The target is a putative pterin-4-alpha-carbinolamine dehydratase from Flavobacteriaceae.

Target sequence: MTLLTQDAIEKKLLRFPDWEYYENAIHVEFEFDNFKDCFSAMSRIAFECEAQNHHPNWTNVYNILTISLSTHSANGVTEKDFKLAEAIETIVEVQE

Starting minibinder: GLLAEIEEFLDNPNSSGPFVVADKAELDAAVAVLKSNGVTLDLPESLDPPQRFVQEVEPDGKAVVVRIRRDLMDKKQFILVLSVIDLDDND

Here is the predicted structure of the unmutated complex.
């Protein structure tokens, strides 16, 4: 588990165009068509979080989901954060 | 304000943001400040999808990364995120 430098994070974010790095974490906002679709995505993401044993700080307001990822034990962003971000993107992309 | 925070970032680059930009006029002003500091970007007509710009700056080997998008929580506003990367070939 290796703490990533800002340079490494920004280079990885080239493949995650909707994600941003600030405040020692990577962040994304997703807008769904409605609350039901947002909640469904959150449920699917939750199962993936359990599978990876890695969990986000996130907030849902109606059809908007805000996700922040960092590795608390490393006090920063690690490969675990990007592994989960990749799975989240796959889940959101596949969802209608 | 926002313009002074952008100039502070450019003087001491680190990951900075998110900056809430109240309207298009303020966004245009922010872009003008970036341009006056060597960071030139061509804003497209639409910021959906979010835009990412990379501009090499002085000192050499560094680039400013500018991310611009609408604020999904208040679509009259924009979000600006600034960061710096090292362009020296590292892998």
């Amino acid at each position: 588990m290796t703490l990533l430098t800002q340079d490494a994070i920004e280079k990885k974010l080239l493949r995650f165009p909707d994600w941003e790095y600030y405040e020692n974490a990577i962040h994304v906002e997703f807008e769904f068509d409605n609350f039901k679709d947002c909640f469904s995505a959150m449920s699917r993401i939750a199962f993936e979080c359990e599978a990876q044993n890695h969990h986000p700080n996130w907030t849902n307001v109606y059809n908007i989901l805000t996700i922040s990822l960092s590795t608390h034990s490393a006090n920063g962003v690690t490969e675990k954060d990007f592994k989960l971000a990749e799975a989240i993107e796959t889940i959101v992309e596949v969802q209608e | 304000g926002l313009l002074a925070e952008i100039e502070e970032f450019l003087d001491n680059p680190n990951s900075s943001g998110p900056f809430v930009v109240a309207d298009k006029a303020e966004l245009d002003a922010a872009v003008a400040v970036l341009k006056s500091n060597g960071v030139t970007l061509d804003l497209p007509e639409s910021l959906d999808p979010p835009q990412r710009f990379v501009q090499e700056v002085e000192p050499d080997g560094k680039a400013v990364v500018v991310r611009i998008r609408r604020d999904l929580m208040d679509k009259k506003q924009f979000i600006l995120v600034l960061s710096v990367i090292d362009l020296d070939d590292n892998d």

All structures and binding outcomes here are computed, not measured.

## Round 1: positions 52, 69 and 75

With R to Y at position 52, R to Q at 69 and K to I at 75, the binder is predicted to engage the target far worse than the starting design does. No reliable bound arrangement emerges. Originally, binder loop residue R52 rests against target L14, strand residue R69 forms salt bridges with target E20 and E29, and loop residue K75 pairs with target E31. Removing positive charges from this acidic surface is a likely cause.

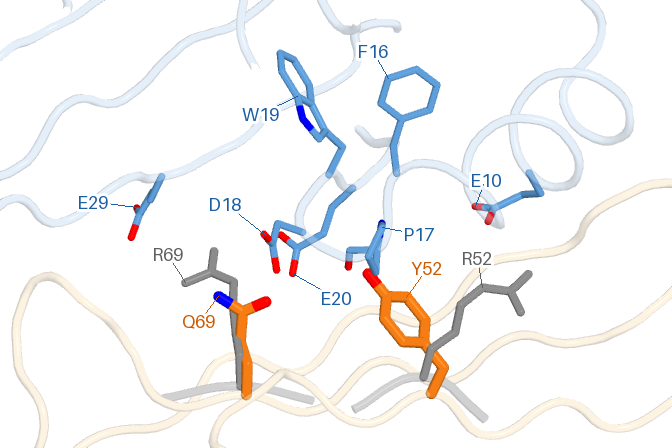
R to Y at 52 and R to Q at 69, overlaid on the earlier pose near target E10, E20 and E29, with old side chains gray, new ones orange and target residues blue. Here and below, any dashes link polar atoms that lie close in one sampled model; some don't hold up in repeat predictions, and the text doesn't count them.

## Round 2: position 71

Try D to N at position 71, and predicted binding holds steady. Binder loop residue D71 sits near target E29, another negative charge, while neutral N71 only grazes it. Any relief may be offset by binder D91 approaching target D7. The starting design stays.

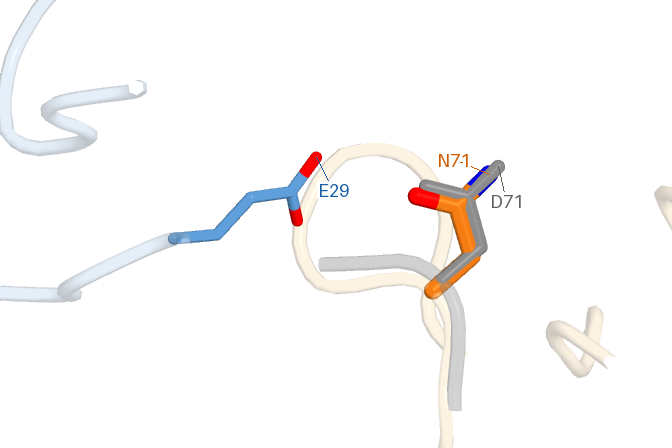
D to N at 71, with target E29.

## Round 3: positions 67, 83 and 84

R to A at position 67, S to E at 83 and V to A at 84 leave a far weaker predicted binder, with no dependable placement on the target. All are strand positions. Binder R67 normally forms a salt bridge with target E10, lies against L13 and E20, and hydrogen bonds to the backbone of P17 and W19. Binder S83 hydrogen bonds to target E10, and V84 makes a backbone hydrogen bond with target Q6. Alanine cannot match arginine's reach, and glutamate at 83 would probably repel target E10.

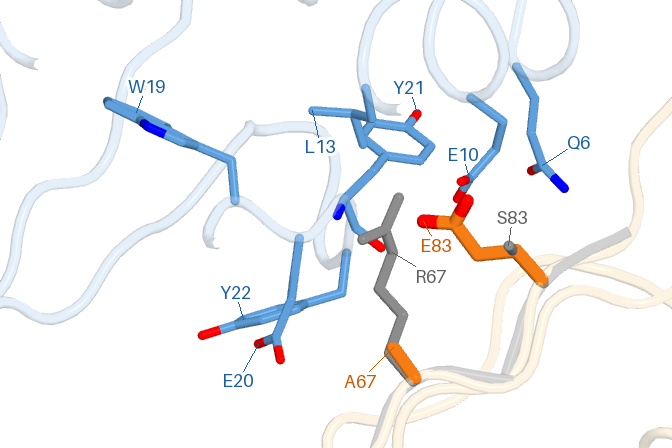
R to A at 67 and S to E at 83, overlaid on the earlier pose near target Q6, E10 and E20.

## Round 4: positions 52, 85 and 90

With R to M at position 52, I to R at 85 and N to Y at 90, modelled engagement is far worse, and the complex is too uncertain to read. Beforehand, binder R52 touches target L14, strand residue I85 leans on target E10, and loop residue N90 brushes target K11. Arginine at 85 might seem suited to a glutamate neighbour, but the combination makes its own effect impossible to judge.

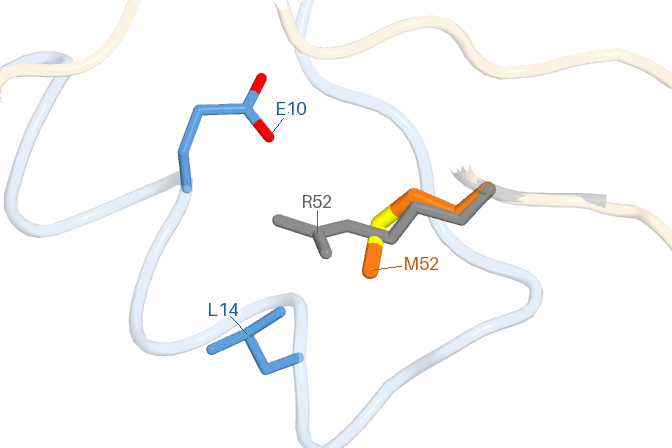
R to M at 52, overlaid on the earlier pose near target E10 and L14.

## Round 5: position 17

Try G to Q at position 17, and predicted binding rises. Binder G17, in the first strand, only skims target Y22 and E23, and Q17 has no lasting contact. Its neighbour S16, however, gains hydrogen bonds with target Q6 and the backbone of Y21, and settles against Y21. Replacing flexible glycine may steady the strand. This becomes the best design so far.

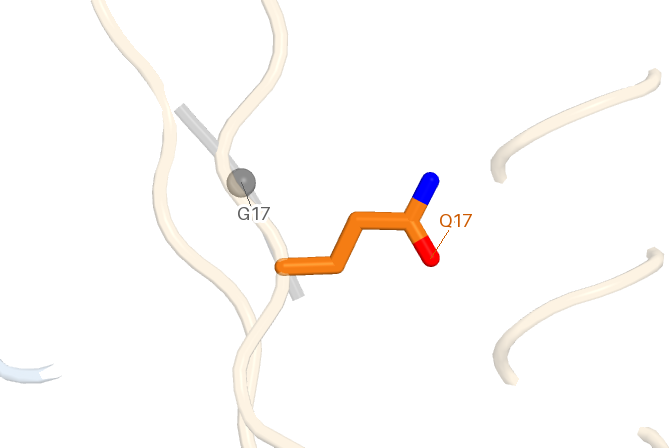
G to Q at 17, with no target residue close enough to draw.

## Round 6: positions 52, 65 and 73

R to Q at position 52, V to I at 65 and M to W at 73 leave an about equally good binder, by prediction. Binder Q52 still touches target L14, and strand residue 65 trades a glancing contact with target E10 for packing against L14. In the binder's loop, W73 covers target V61 and I64 as methionine does, adding a hydrogen bond to E29. Binder S16 loses its new contacts, which may cancel the gains. None of these replacements is kept.

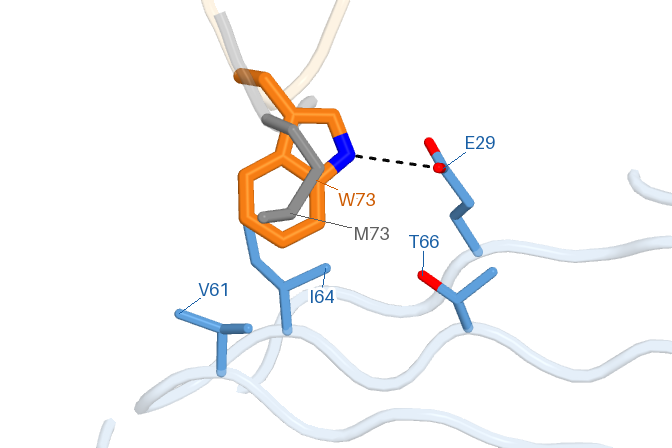
M to W at 73, with target E29, V61, I64 and T66.

## Round 7: positions 18, 52 and 72

With P to K at position 18, R to H at 52 and L to S at 72, the target is predicted to be engaged better than by the best design so far. Binder K18 keeps proline's contact with target Y22, and may suit a strand better. Binder position 52 shifts from target L14 to D18. Loop residue S72 gives up leucine's packing against target E29, but hydrogen bonds to it and touches I64. Binder I85 also reaches target Q6. No single replacement can be credited, and all three carry forward.

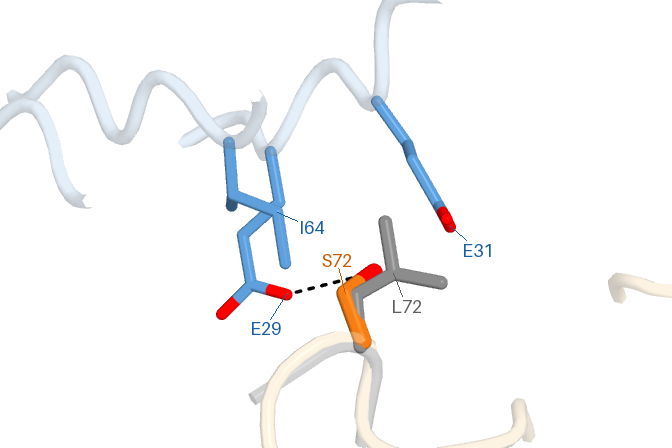
L to S at 72, with target E29, E31 and I64.

## Round 8: positions 69, 83 and 85

Try R to Q at position 69, S to V at 83 and I to F at 85, and predicted binding drops sharply, leaving no trustworthy pose. Glutamine lacks the charge binder R69 offers target E20 and E29. Valine lacks the hydroxyl of S83, now hydrogen bonded to target Q6 and E10. Phenylalanine may be too bulky where binder I85 fits against target Q6, D7 and E10.

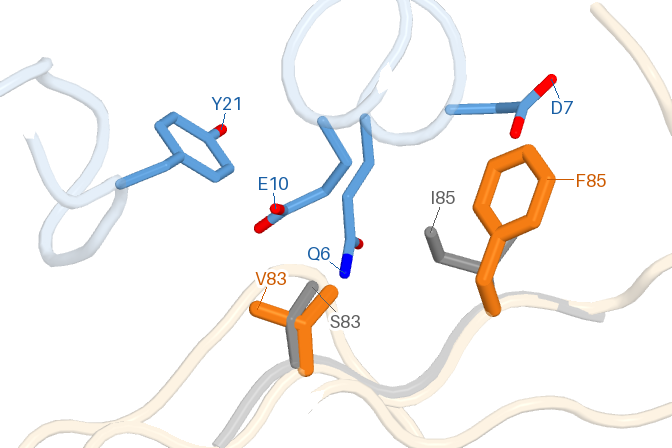
I to F at 85 and S to V at 83, overlaid on the earlier pose near target Q6, D7 and E10.

## Round 9: position 59

P to V at position 59 leaves a much weaker binder in the model. Neither residue in this binder loop keeps contact with the target. Binder R67 loses its packing against target E20, and I85 against target Q6, while S16 regains some contacts. These shifts hardly explain so large a drop; proline may help shape the loop.

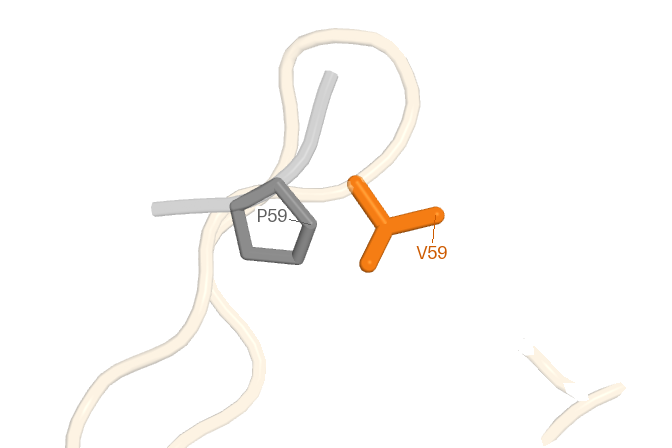
P to V at 59, with no target residue close enough to draw.

## Round 10: position 15

With S to N at position 15, predicted engagement is far worse than for the best design so far. The backbone hydrogen bond from this strand position to target Q6 survives. Elsewhere, binder I85 loses touch with target Q6, and binder D89 nears the like-charged target D7. The larger side chain may disturb the fit, though the contacts explain little.

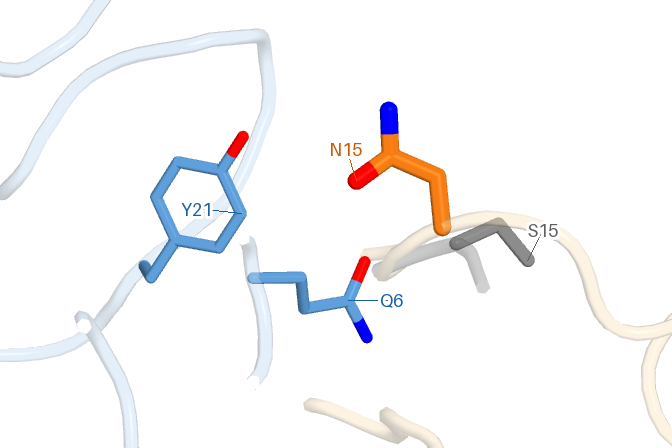
S to N at 15, with target Q6 and Y21.

## Round 11: positions 46, 51 and 72

Try S to D at position 46, Q to K at 51 and S to L at 72, and modelled binding rises. Binder loop positions 46 and 51 stay off the interface. Restored L72 makes a backbone hydrogen bond with target E29 and nestles against E29 and I64, while binder R67 loses its bond to the backbone of target P17. Leucine may fill this spot better, but serine also came with an improvement, so the credit is uncertain. All three join the best design so far.

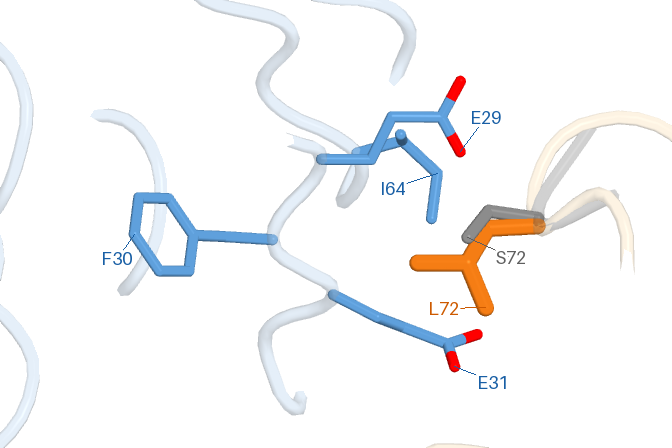
S to L at 72, with target E29, F30, E31 and I64.

## Round 12: positions 20, 37 and 54

V to I at position 20, N to R at 37 and V to I at 54 leave a weaker predicted binder. Strand position 20 and helix position 37 make no lasting target contact, and strand residue I54 just brushes target L14. The cost looks indirect: binder S15 loses its bond to target Q6, H52 leaves target D18, and V65 leaves target E10. Binder D86 gains a backbone bond to target D7, at the price of bringing like charges together.

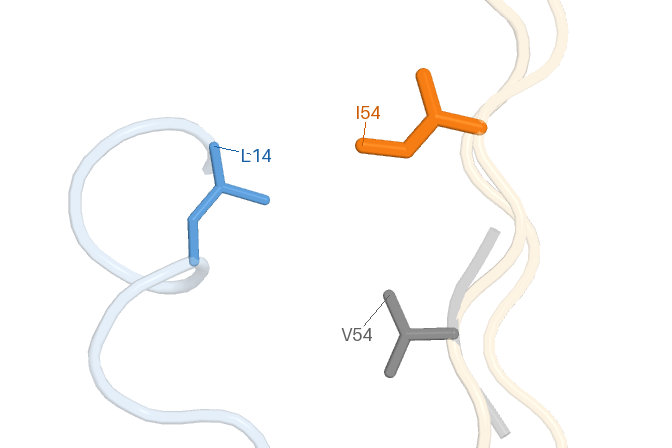
V to I at 54 near target L14, with the old binder overlaid on the new pose.

## Round 13: positions 67, 75 and 85

With R to I at position 67, K to R at 75 and I to M at 85, the model has the target engaged far worse. Binder I67 still touches target E20 but loses the E10 salt bridge and the L13 contact. Binder M85 retains target E10 but not Q6 or D7. Since R75 preserves the salt bridge to target E31, the other replacements are the likelier causes.

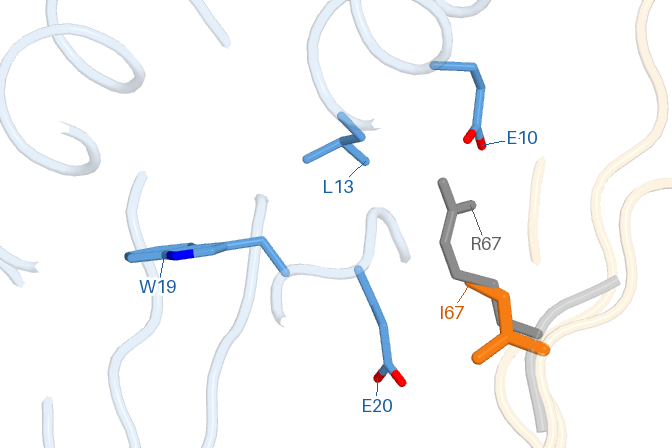
R to I at 67, with target E10, L13, W19 and E20.

## Round 14: positions 18, 67 and 69

Try K to M at position 18, R to A at 67 and R to M at 69, and computed binding falls steeply, with no credible complex. Methionine might stand in for binder K18 against target Y22, but nothing replaces the arginines' salt bridges to target E10, E20 and E29, which is probably the main loss.

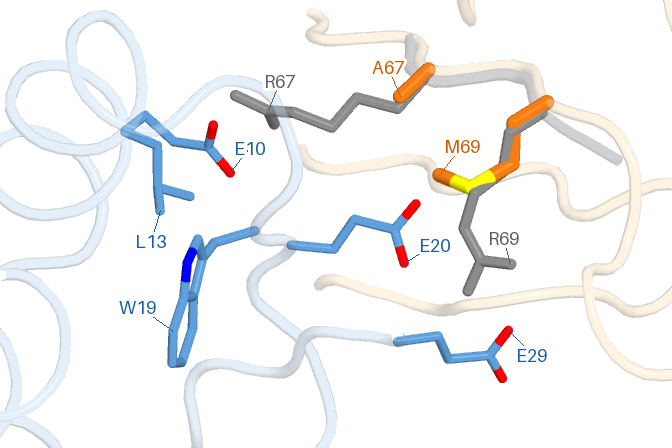
R to A at 67 and R to M at 69, overlaid on the earlier pose near target E10, E20 and E29.

## Round 15: positions 52, 69 and 75

H to R at position 52, R to K at 69 and K to Y at 75 leave a far weaker predicted binder whose placement is unresolved. Position 52, which touches target D18, merely reverts to its starting residue. Lysine at 69 keeps the charge but may bridge target E20 and E29 less well than arginine's broad tip, and tyrosine at 75 cannot form the salt bridge to target E31.

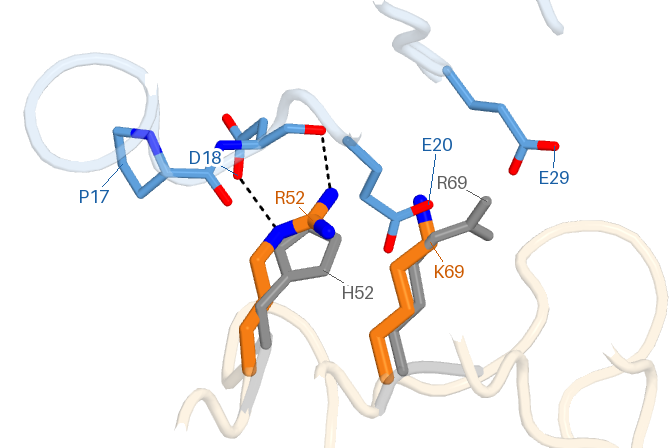
H to R at 52 and R to K at 69, with target P17, D18, E20 and E29.

## Round 16: positions 52, 67 and 71

With H to K at position 52, R to P at 67 and D to V at 71, predicted engagement is far worse, and no convincing pose appears. The replacements affect binder residues beside target D18, E10 and E29, respectively. Proline is the main suspect, since it removes the E10 salt bridge and lacks the backbone NH used in strand pairing.

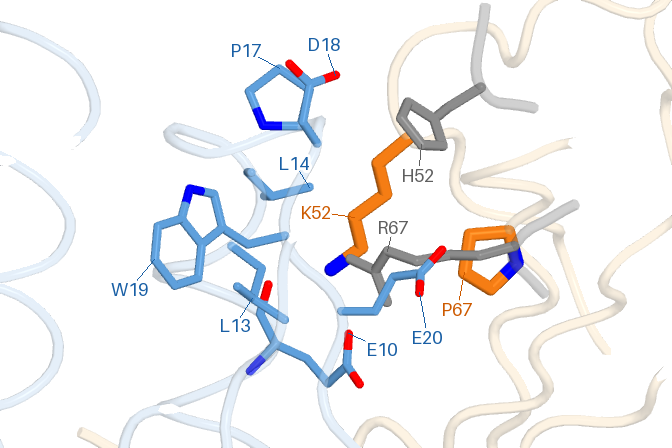
R to P at 67 and H to K at 52, overlaid on the earlier pose near target E10, D18 and E20.

## Round 17: positions 83, 84 and 85

Try S to K at position 83, V to H at 84 and I to Q at 85, and binding drops heavily in the model, which cannot place the binder reliably. This binder strand normally hugs target Q6, D7 and E10 through hydrogen bonds and isoleucine packing. Longer side chains may crowd it, even though lysine complements target E10 in charge.

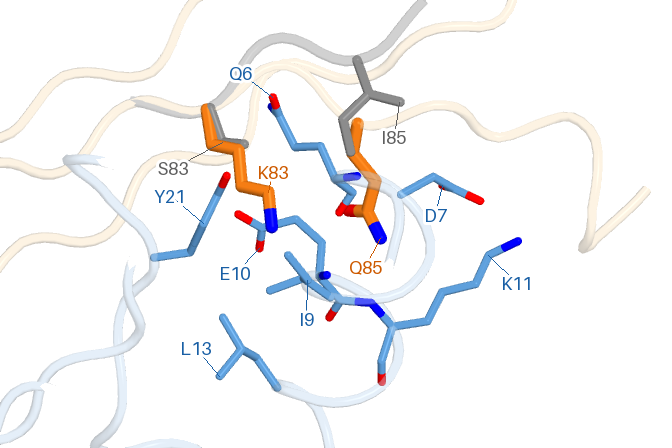
S to K at 83 and I to Q at 85, overlaid on the earlier pose near target Q6, D7 and E10.

## Round 18: position 9

F to V at position 9 leaves a far weaker predicted binder with no dependable pose. Binder F9, in the first helix, has no lasting target contact, so the interface offers no explanation. Its large ring may support the binder's own fold.

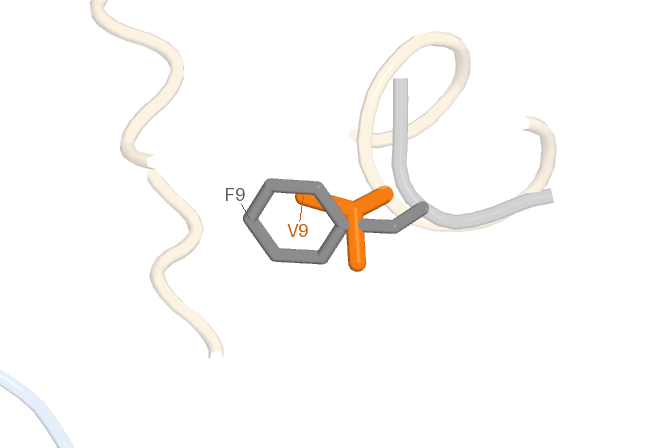
F to V at 9, overlaid on the earlier pose, with no target residue close enough to draw.

## Round 19: positions 67, 71 and 72

With R to G at position 67, D to N at 71 and L to M at 72, the target is predicted to be engaged far worse than by the best design so far. Binder G67 loses all of arginine's contacts, and N71 sits clear of the target. M72 still touches target E29 but loses the backbone bond and the I64 contact, while binder S83 loses its bond to target Q6. N71 alone was neutral earlier, pointing toward the other replacements, especially glycine.

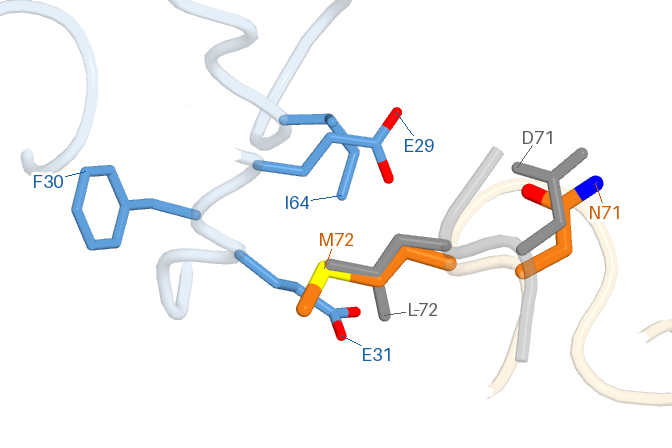
L to M at 72 and D to N at 71, with target E29, F30, E31 and I64.

## What this target wants

The best design overall comes from round 11, with a confidently modelled interface and far better predicted binding than the start. It carries G to Q at 17, P to K at 18, S to D at 46, Q to K at 51 and R to H at 52.

Final sequence: GLLAEIEEFLDNPNSSQKFVVADKAELDAAVAVLKSNGVTLDLPEDLDPPKHFVQEVEPDGKAVVVRIRRDLMDKKQFILVLSVIDLDDND

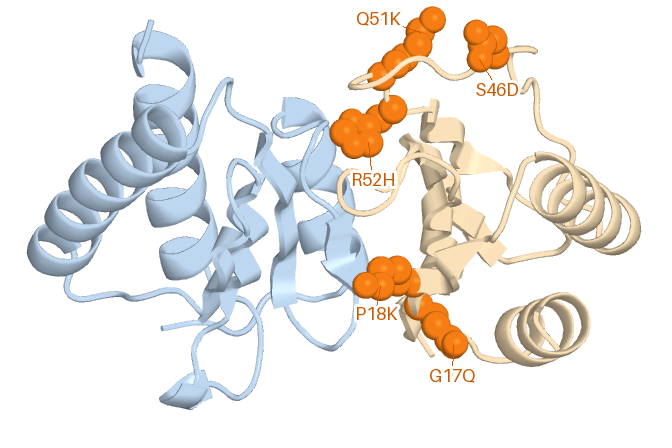
The final complex, with the target pale blue, the binder pale orange and side chains that differ from the start as orange spheres.

The predictions favor positive charges facing the target's glutamates: binder R67 for E10, R69 for E20 and E29, and K75 for E31. Every variant replacing either arginine fares far worse, although always alongside other replacements.

Around target Q6, D7 and E10, they favor small serines at binder positions 15 and 83, the backbone hydrogen bond from V84, and branched, nonpolar I85. Binder S16, K18 and V81 lie against target Y21 and Y22, supported by glutamine rather than glycine at 17. Binder L72 and M73 provide nonpolar cover around target V61 and I64, with apparent room for serine at 72 or tryptophan at 73.

The predictions argue against stripping the positive charges, enlarging positions 15 and 83, or assuming that residues away from the interface are free to change. Binder F9 and P59 make no lasting contact, yet valine at either position sharply lowers predicted binding.